Designing a small helical binder for NPr

How do you get a grip on a protein surface where flexible, greasy side chains lie next to charged ones? A binder has to displace water from the nonpolar parts without leaving a charge or a backbone group stranded. Our target is NPr, a bacterial phosphocarrier protein, and our binder is a 94-residue miniprotein. Every structure and binding effect here is computed, and none is measured.

The target sequence is: MTKCTLKIVNEKGLHARASAKLVEVVEAFDAQAEVAKDGMSASGDSIMGLLMLAASKGTFIDVETSGPDAEALAEALTALVADKFGEGA

The starting binder is: GRARELIEEVLDRLEGRDYDRFFERVKDYLSRYFRDPRFQRLVEEIAEVFRRSRDAEEVLERVDEILERYAGDYPEERYEVVLESILYELLELL

Predicted structure:
């Protein structure tokens, strides 16, 4: 089980396409992710749940990963968020 | 609210357009970028409401009913966030 806190740095935040990329990364690993903000949480495999978090630029999400690839997934999610979900802005 | 404004803009941009062509663009876009079947169905159901109604209040009521079926235990006040995100995606296709 791995925990980290990630700052949202892309202009659109955790919107539909960003959420889809997060889910895609989660599905590439033999691991699970739980993403939380403001007392709410969502599975890292649910676009709907991630959207409900309303994580905008400048806010933080708490990520907990578990399973055989938990540490690798946490690193990949950290890189994804830092790379602005590949959005250039 | 903001969701209502976005619905009105979708309706405005769809006026006079071929809805079937728009819907095919929506399906193609979803298949390329969103590999979550439940999310795909949600977006498709919302897009279909625009085929049947040009009244923004009726559209809002119908999409709220759809979101309730998909949202599970999430607080109702968060439905608008999801709806706005979906409407922005639809507007990018218009």
């Amino acid at each position: 089980m791995t925990k980290c806190t990630l700052k949202i740095v892309n202009e659109k935040g955790l919107h539909a396409r960003a959420s889809a990329k997060l889910v895609e990364v989660v599905e590439a690993f033999d691991a699970q992710a739980e993403v939380a903000k403001d007392g709410m949480s969502a599975s890292g495999d649910s676009i709907m749940g991630l959207l409900m978090l309303a994580a905008s630029k400048g806010t933080f999400i708490d990520v907990e990963t578990s399973g055989p690839d938990a540490e690798a997934l946490a690193e990949a999610l950290t890189a994804l968020v830092a790379d602005k979900f590949g959005e250039g802005a | 609210g903001r969701a209502r404004e976005l619905i009105e803009e979708v309706l405005d941009r769809l006026e006079g357009r071929d809805y079937d062509r728009f819907f095919e663009r929506v399906k193609d876009y979803l298949s390329r970028y969103f590999r979550d079947p439940r999310f795909q169905r949600l977006v498709e159901e919302i897009a279909e409401v625009f085929r049947r109604s040009r009244d923004a209040e009726e559209v809002l009521e119908r999409v709220d009913e759809i979101l309730e079926r998909y949202a599970g235990d999430y607080p109702e006040e968060r439905y608008e966030v999801v709806l706005e995100s979906i409407l922005y995606e639809l507007l990018e296709l218009l």

Mutations always belong to the binder. Each candidate is built from the best design so far, which we call the parent sequence, and is compared with it.

We begin with P75->K/E89->Q. The loop proline rests on target M40, and E89, in helix 5, lies against target A16 and R17. This binder is predicted to underperform the parent sequence by a wide margin. It has no reliable bound structure, so we cannot tell whether losing a rigid proline or shifting the charge is responsible.

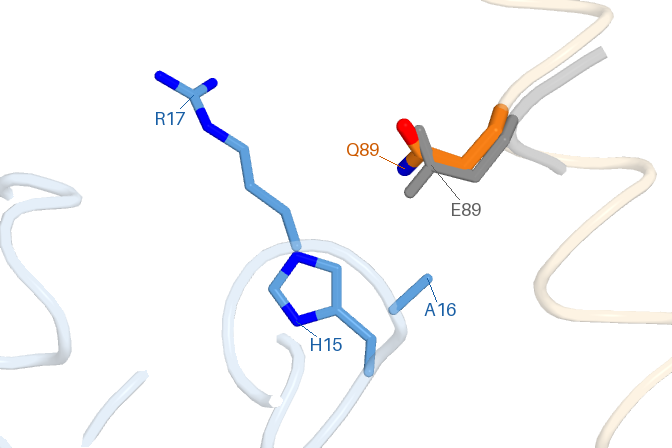
E89->Q near target H15, A16 and R17, with the old side chain gray, the new one orange and target residues blue. Only one of the repeated predictions is pictured each time, with dashes for its possible hydrogen bonds; the description keeps to bonds found in a majority of the models.

Next comes G1->S/V81->A/V82->L. G1 has no lasting contact with NPr. In helix 5, V81 touches target A54, and V82 meets target M48, L51 and M52. The computed effect on binding is favorable, and all three mutations carry forward. L82 keeps the valine's partners, A81 only grazes the target, and binder Y79 loses touch with target M52. Leucine may fill this nonpolar patch better beside a smaller neighbor, though neither change is isolated.

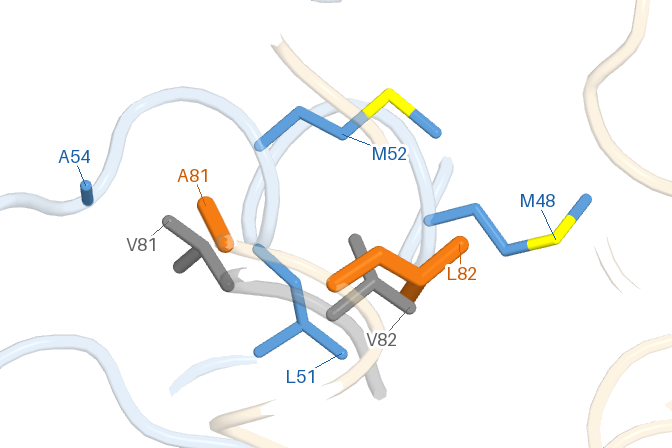
V82->L and V81->A beside target M48, L51, M52 and A54.

Now take F34->Y/S85->V. F34 reaches from a loop to target A16, R17, A20 and I47, while S85, in helix 5, sits against target L51. This candidate is expected to engage NPr far less tightly than the parent sequence, and its placement is uncertain. Either the added hydroxyl or the branched valine could crowd a close fit.

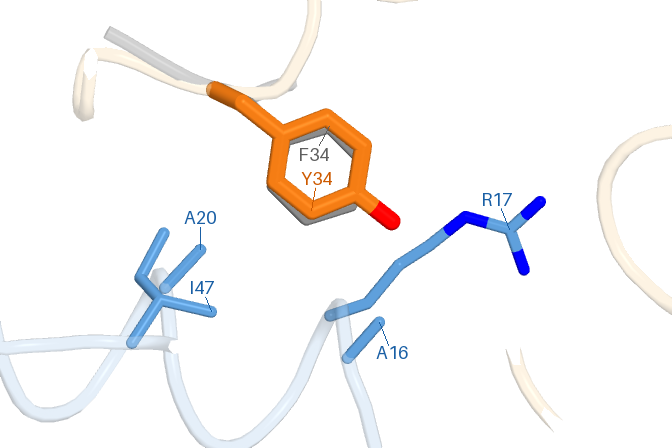
F34->Y among target A16, R17, A20 and I47.

Y29->Q replaces a helix 2 tyrosine that lies against target R17 and hydrogen bonds to it. Predicted binding holds about level, and the parent sequence stays. Glutamine scarcely reaches the arginine, which suggests that the tyrosine's hydrogen bond is worth little here.

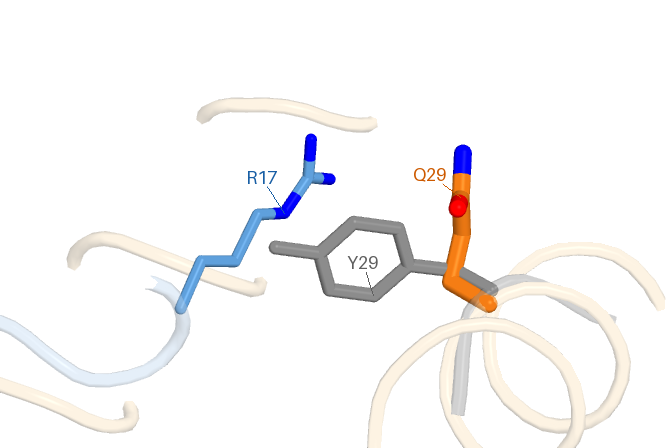
Y29->Q beside target R17.

In A71->G/L82->I/E89->A, the helix 4 alanine starts out brushing target M52. L82 contacts target M48, L51 and M52, and E89 touches target A16 and forms a salt bridge with target R17. In the modelling, this variant looks like a much worse binder than the parent sequence. No trustworthy complex emerges. Glycine could loosen the helix, isoleucine could fit poorly, or the charge pair could be missed.

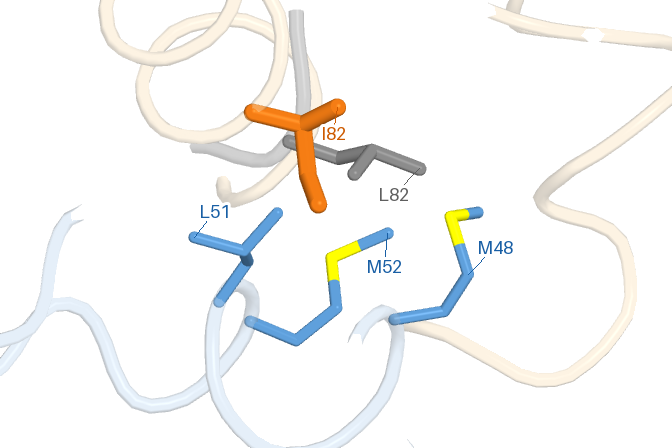
L82->I against target M48, L51 and M52.

R78->A shortens a helix 5 arginine that leans on target M40 and M52. Predicted binding after this mutation is better than that of the parent sequence, so we keep it. Alanine still touches both methionines. It probably suits their nonpolar surface because it offers contact without a long, charged chain to accommodate.

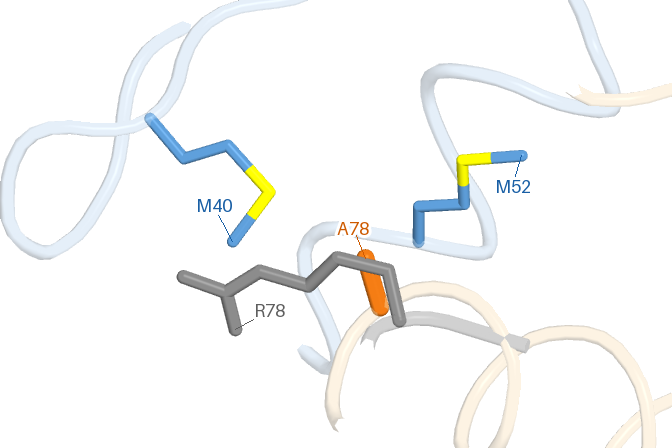
R78->A next to target M40 and M52.

Consider V63->A/Y74->N. V63, in helix 4, makes no consistent contact with NPr, and the loop residue Y74 rests on target M52. The binder carrying this pair is predicted to outperform the parent sequence, and takes its place. N74 retains the methionine contact, and binder A71 now settles against the same residue. Removing the ring may allow a closer approach, but the contacts leave the role of position 63 unexplained.

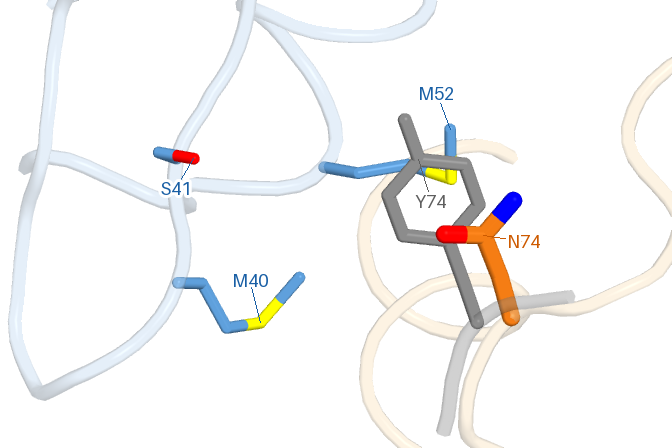
Y74->N near target M40, S41 and M52.

D36->Q/N74->Q changes two loop residues, which touch target I47 and M52 respectively. The predicted effect is favorable for binding, and both glutamines join the parent sequence. They keep those contacts, and Q36 adds hydrogen bonds to the backbone of target D45 and I47. Elsewhere, binder A81 gains contact with target A54, while binder F34 leaves target I47. A neutral amide plausibly suits the neighborhood of the target's aspartate better than another negative charge, although Q74 may share the credit.

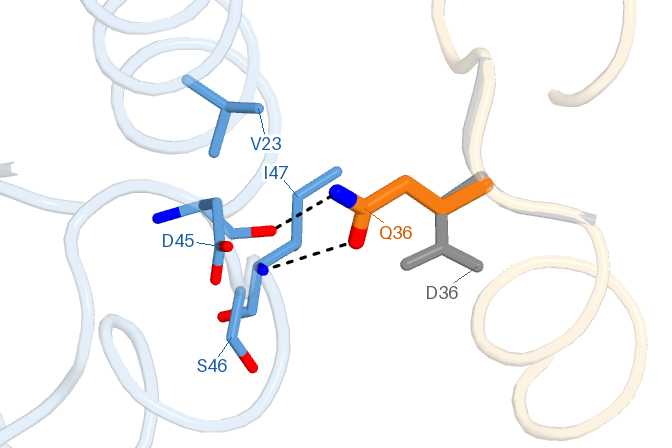
D36->Q beside target V23, D45, S46 and I47.

With F34->L/L42->M/A71->E, we alter the ring that covers target A16, R17 and A20, a helix 3 leucine on target M48, and the alanine on target M52. This binder is modelled as engaging NPr much less tightly than the parent sequence. Its contacts cannot be assigned with confidence. Losing the broad aromatic face and putting a charge beside methionine are both plausible costs.

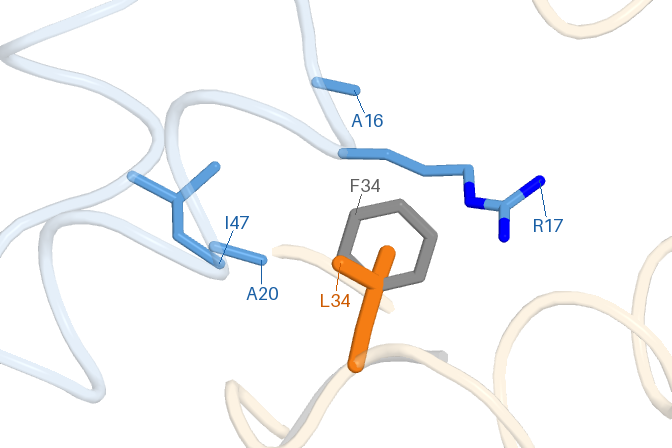
F34->L, laid onto the parent's pose, near target A16, R17, A20 and I47.

A81->R/S85->T takes us back to helix 5, where A81 touches target M52 and A54, and S85 touches target L51. Predicted binding worsens sharply. Yet R81 adds a hydrogen bond to the backbone of target M52, T85 also reaches target A16, and binder F34 regains target I47. Binder A71, however, loses target M52. Perhaps the larger side chains disturb how the helices sit, so added contacts need not mean a better fit.

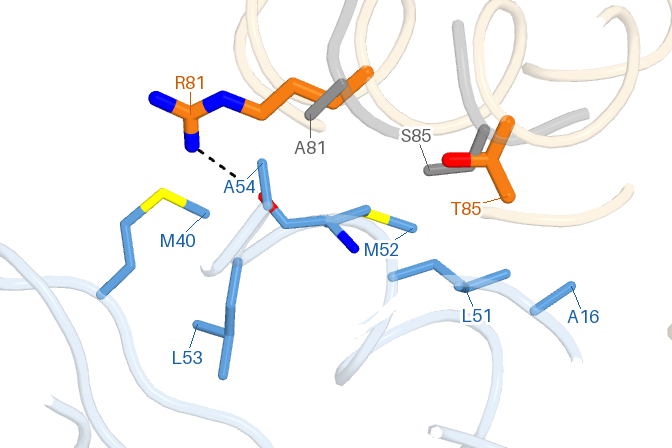
A81->R and S85->T with target A16, L51, M52 and A54.

A71->S/L82->M changes the alanine on target M52 and the leucine among target M48, L51 and M52. By prediction, this variant looks like a worse binder than the parent sequence. M82 keeps the leucine's partners, but S71 only skims its methionine. Serine's polarity may be unwelcome there, and a flexible side chain at 82 may cost more to hold still.

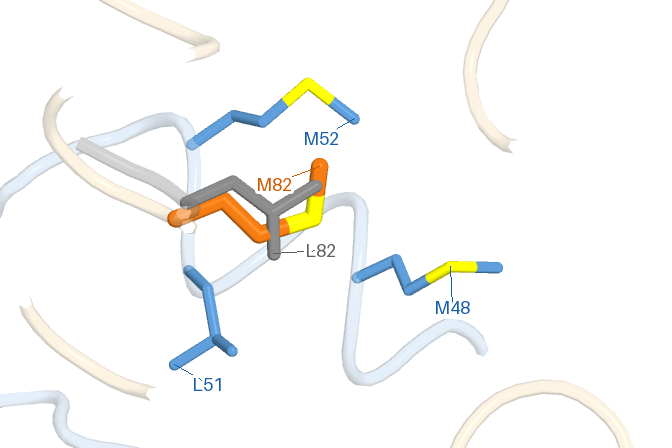
L82->M among target M48, L51 and M52.

A81->S adds a hydroxyl to the alanine facing target M52 and A54. Computed binding afterward is on par with that of the parent sequence, which keeps its alanine. Serine preserves those contacts and hydrogen bonds to the backbone of target L51 and A54. Those bonds may simply repay the cost of taking the hydroxyl out of water.

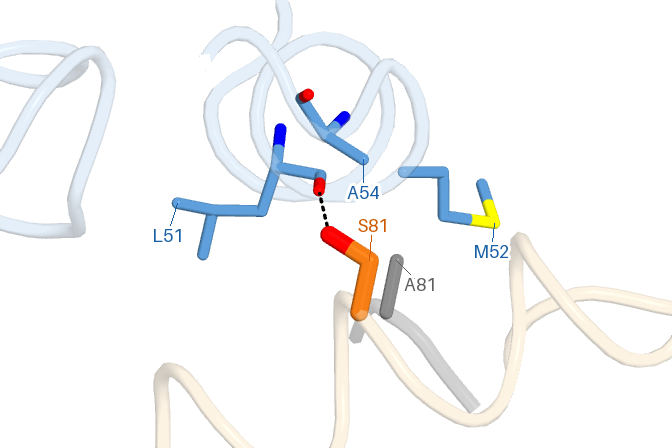
A81->S beside target L51, M52 and A54.

In helix 3, F39->Y/L42->E changes the phenylalanine against target I47 and L51, and the leucine against target M48. This binder is predicted to fall far short of the parent sequence. Both new residues keep the same partners, while binder Y29 loses target R17. The likely trouble is a hydroxyl and a carboxylate facing greasy side chains, though we cannot divide the blame.

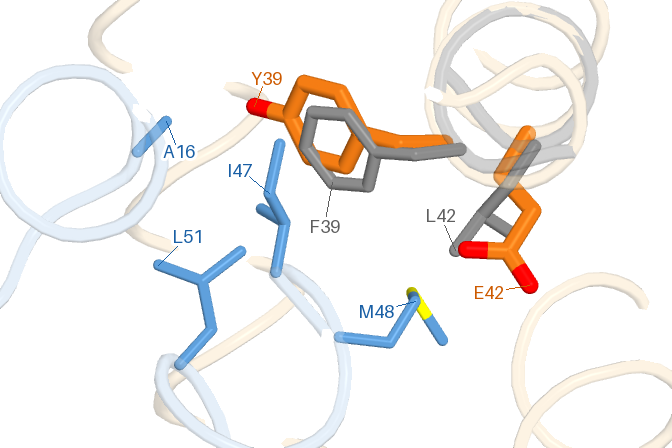
F39->Y and L42->E near target A16, I47, M48 and L51.

E92->D shortens a helix 5 glutamate that pairs with target K12. The predicted effect on binding is roughly neutral, and glutamate stays. Aspartate forms the same salt bridge, presumably because the lysine is flexible enough to meet either length.

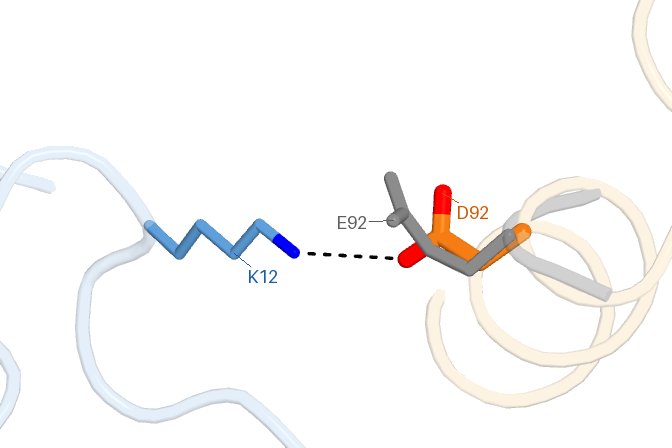
E92->D opposite target K12.

F34->Y/S85->I/E89->Y alters the ring on target A16, R17 and A20, the serine on target L51, and the glutamate on target A16. The resulting binder is expected to hold NPr far less tightly than the parent sequence does. No dependable binding geometry is found. All three side chains grow, so crowding is a reasonable guess.

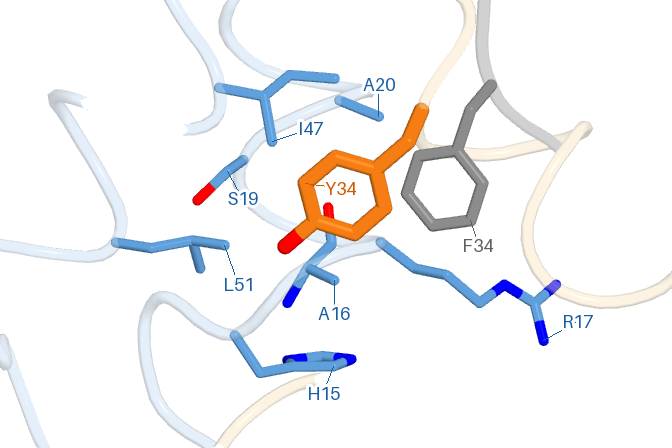
F34->Y, laid onto the parent's pose, near target A16, R17, A20 and I47.

Y29->D/F39->I replaces the tyrosine on target R17 and the phenylalanine on target I47 and L51. Predicted binding worsens greatly, and the binder cannot be placed reliably. Since glutamine is tolerated at 29 in an earlier parent, suspicion falls on losing the ring at 39, but aspartate could also unsettle helix 2.

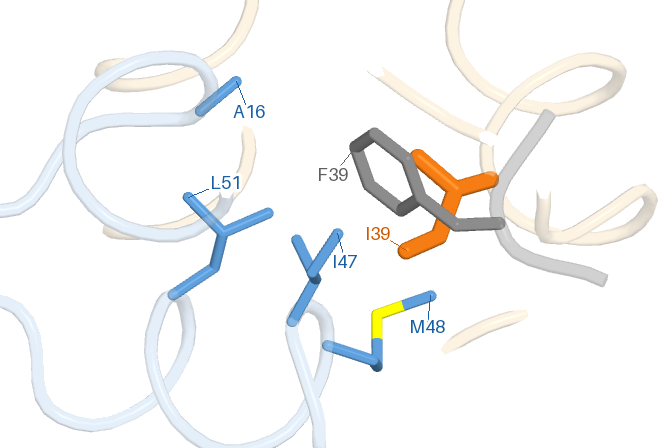
F39->I near target A16, I47, M48 and L51.

A71->I/A78->T/A81->L enlarges alanines that all touch target M52, with A78 also meeting target M40 and A81 meeting target A54. The modelled variant looks like a far worse binder than the parent sequence. I71 and T78 contact only target M52, and L81 only target A54. Binder F39 gains target M48, but binder L82 loses it, and both L82 and Q74 come away from target M52. The extra bulk seems to prop the surfaces apart.

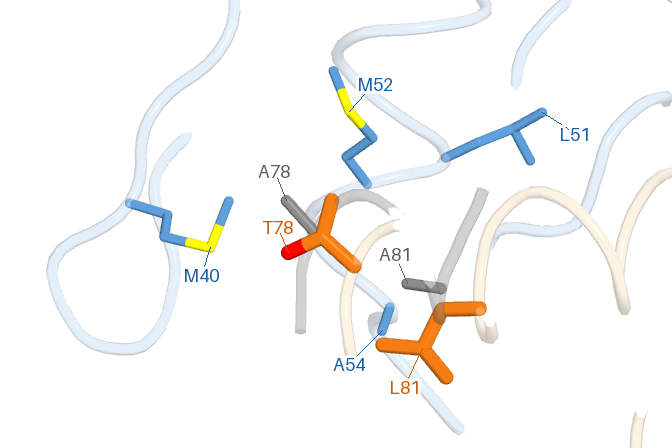
A81->L and A78->T beside target M40, L51, M52 and A54.

The best design overall is therefore the candidate that introduces D36->Q/N74->Q. Relative to the start, it carries G1->S/D36->Q/V63->A/Y74->Q/R78->A/V81->A/V82->L, and it is predicted to bind far better, with a confidently modelled interface.

Its sequence is: SRARELIEEVLDRLEGRDYDRFFERVKDYLSRYFRQPRFQRLVEEIAEVFRRSRDAEEVLERADEILERYAGDQPEEAYEALLESILYELLELL

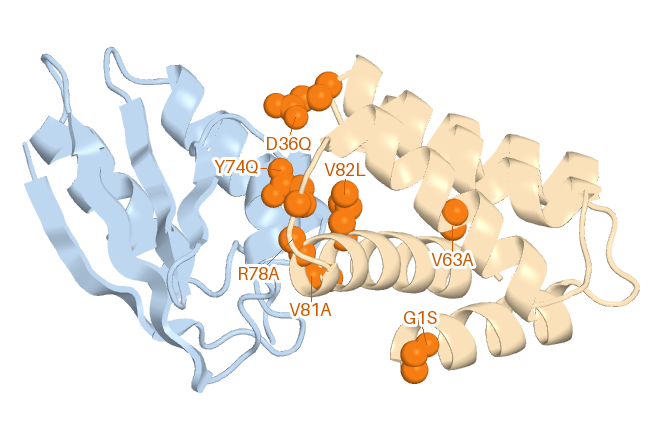
The whole final complex, with NPr pale blue, the binder pale orange and side chains that differ from the start as orange spheres.

So what does NPr want from a binder? The predictions favor a nonpolar center, with binder F39, L42 and L82 covering target I47, M48, L51 and M52, and binder F34 lying across target A16, R17 and A20. Around target M52, they favor small side chains at binder positions 71, 78 and 81. The evidence is cleanest for alanine at 78, and serine is tolerated at 81. In the loops, they favor the glutamine pair at 36 and 74, with Q36 reaching the target backbone.

At the edges, binder position 92 accepts either acid opposite target K12, and position 29 accepts tyrosine or glutamine. Keeping binder S85 and E89 looks prudent, although neither is ever changed alone. With the same caution about grouped mutations, the predictions argue against polar or charged groups in the nonpolar center, against replacing F34 or F39, and against bulk where alanine lets the binder sit close.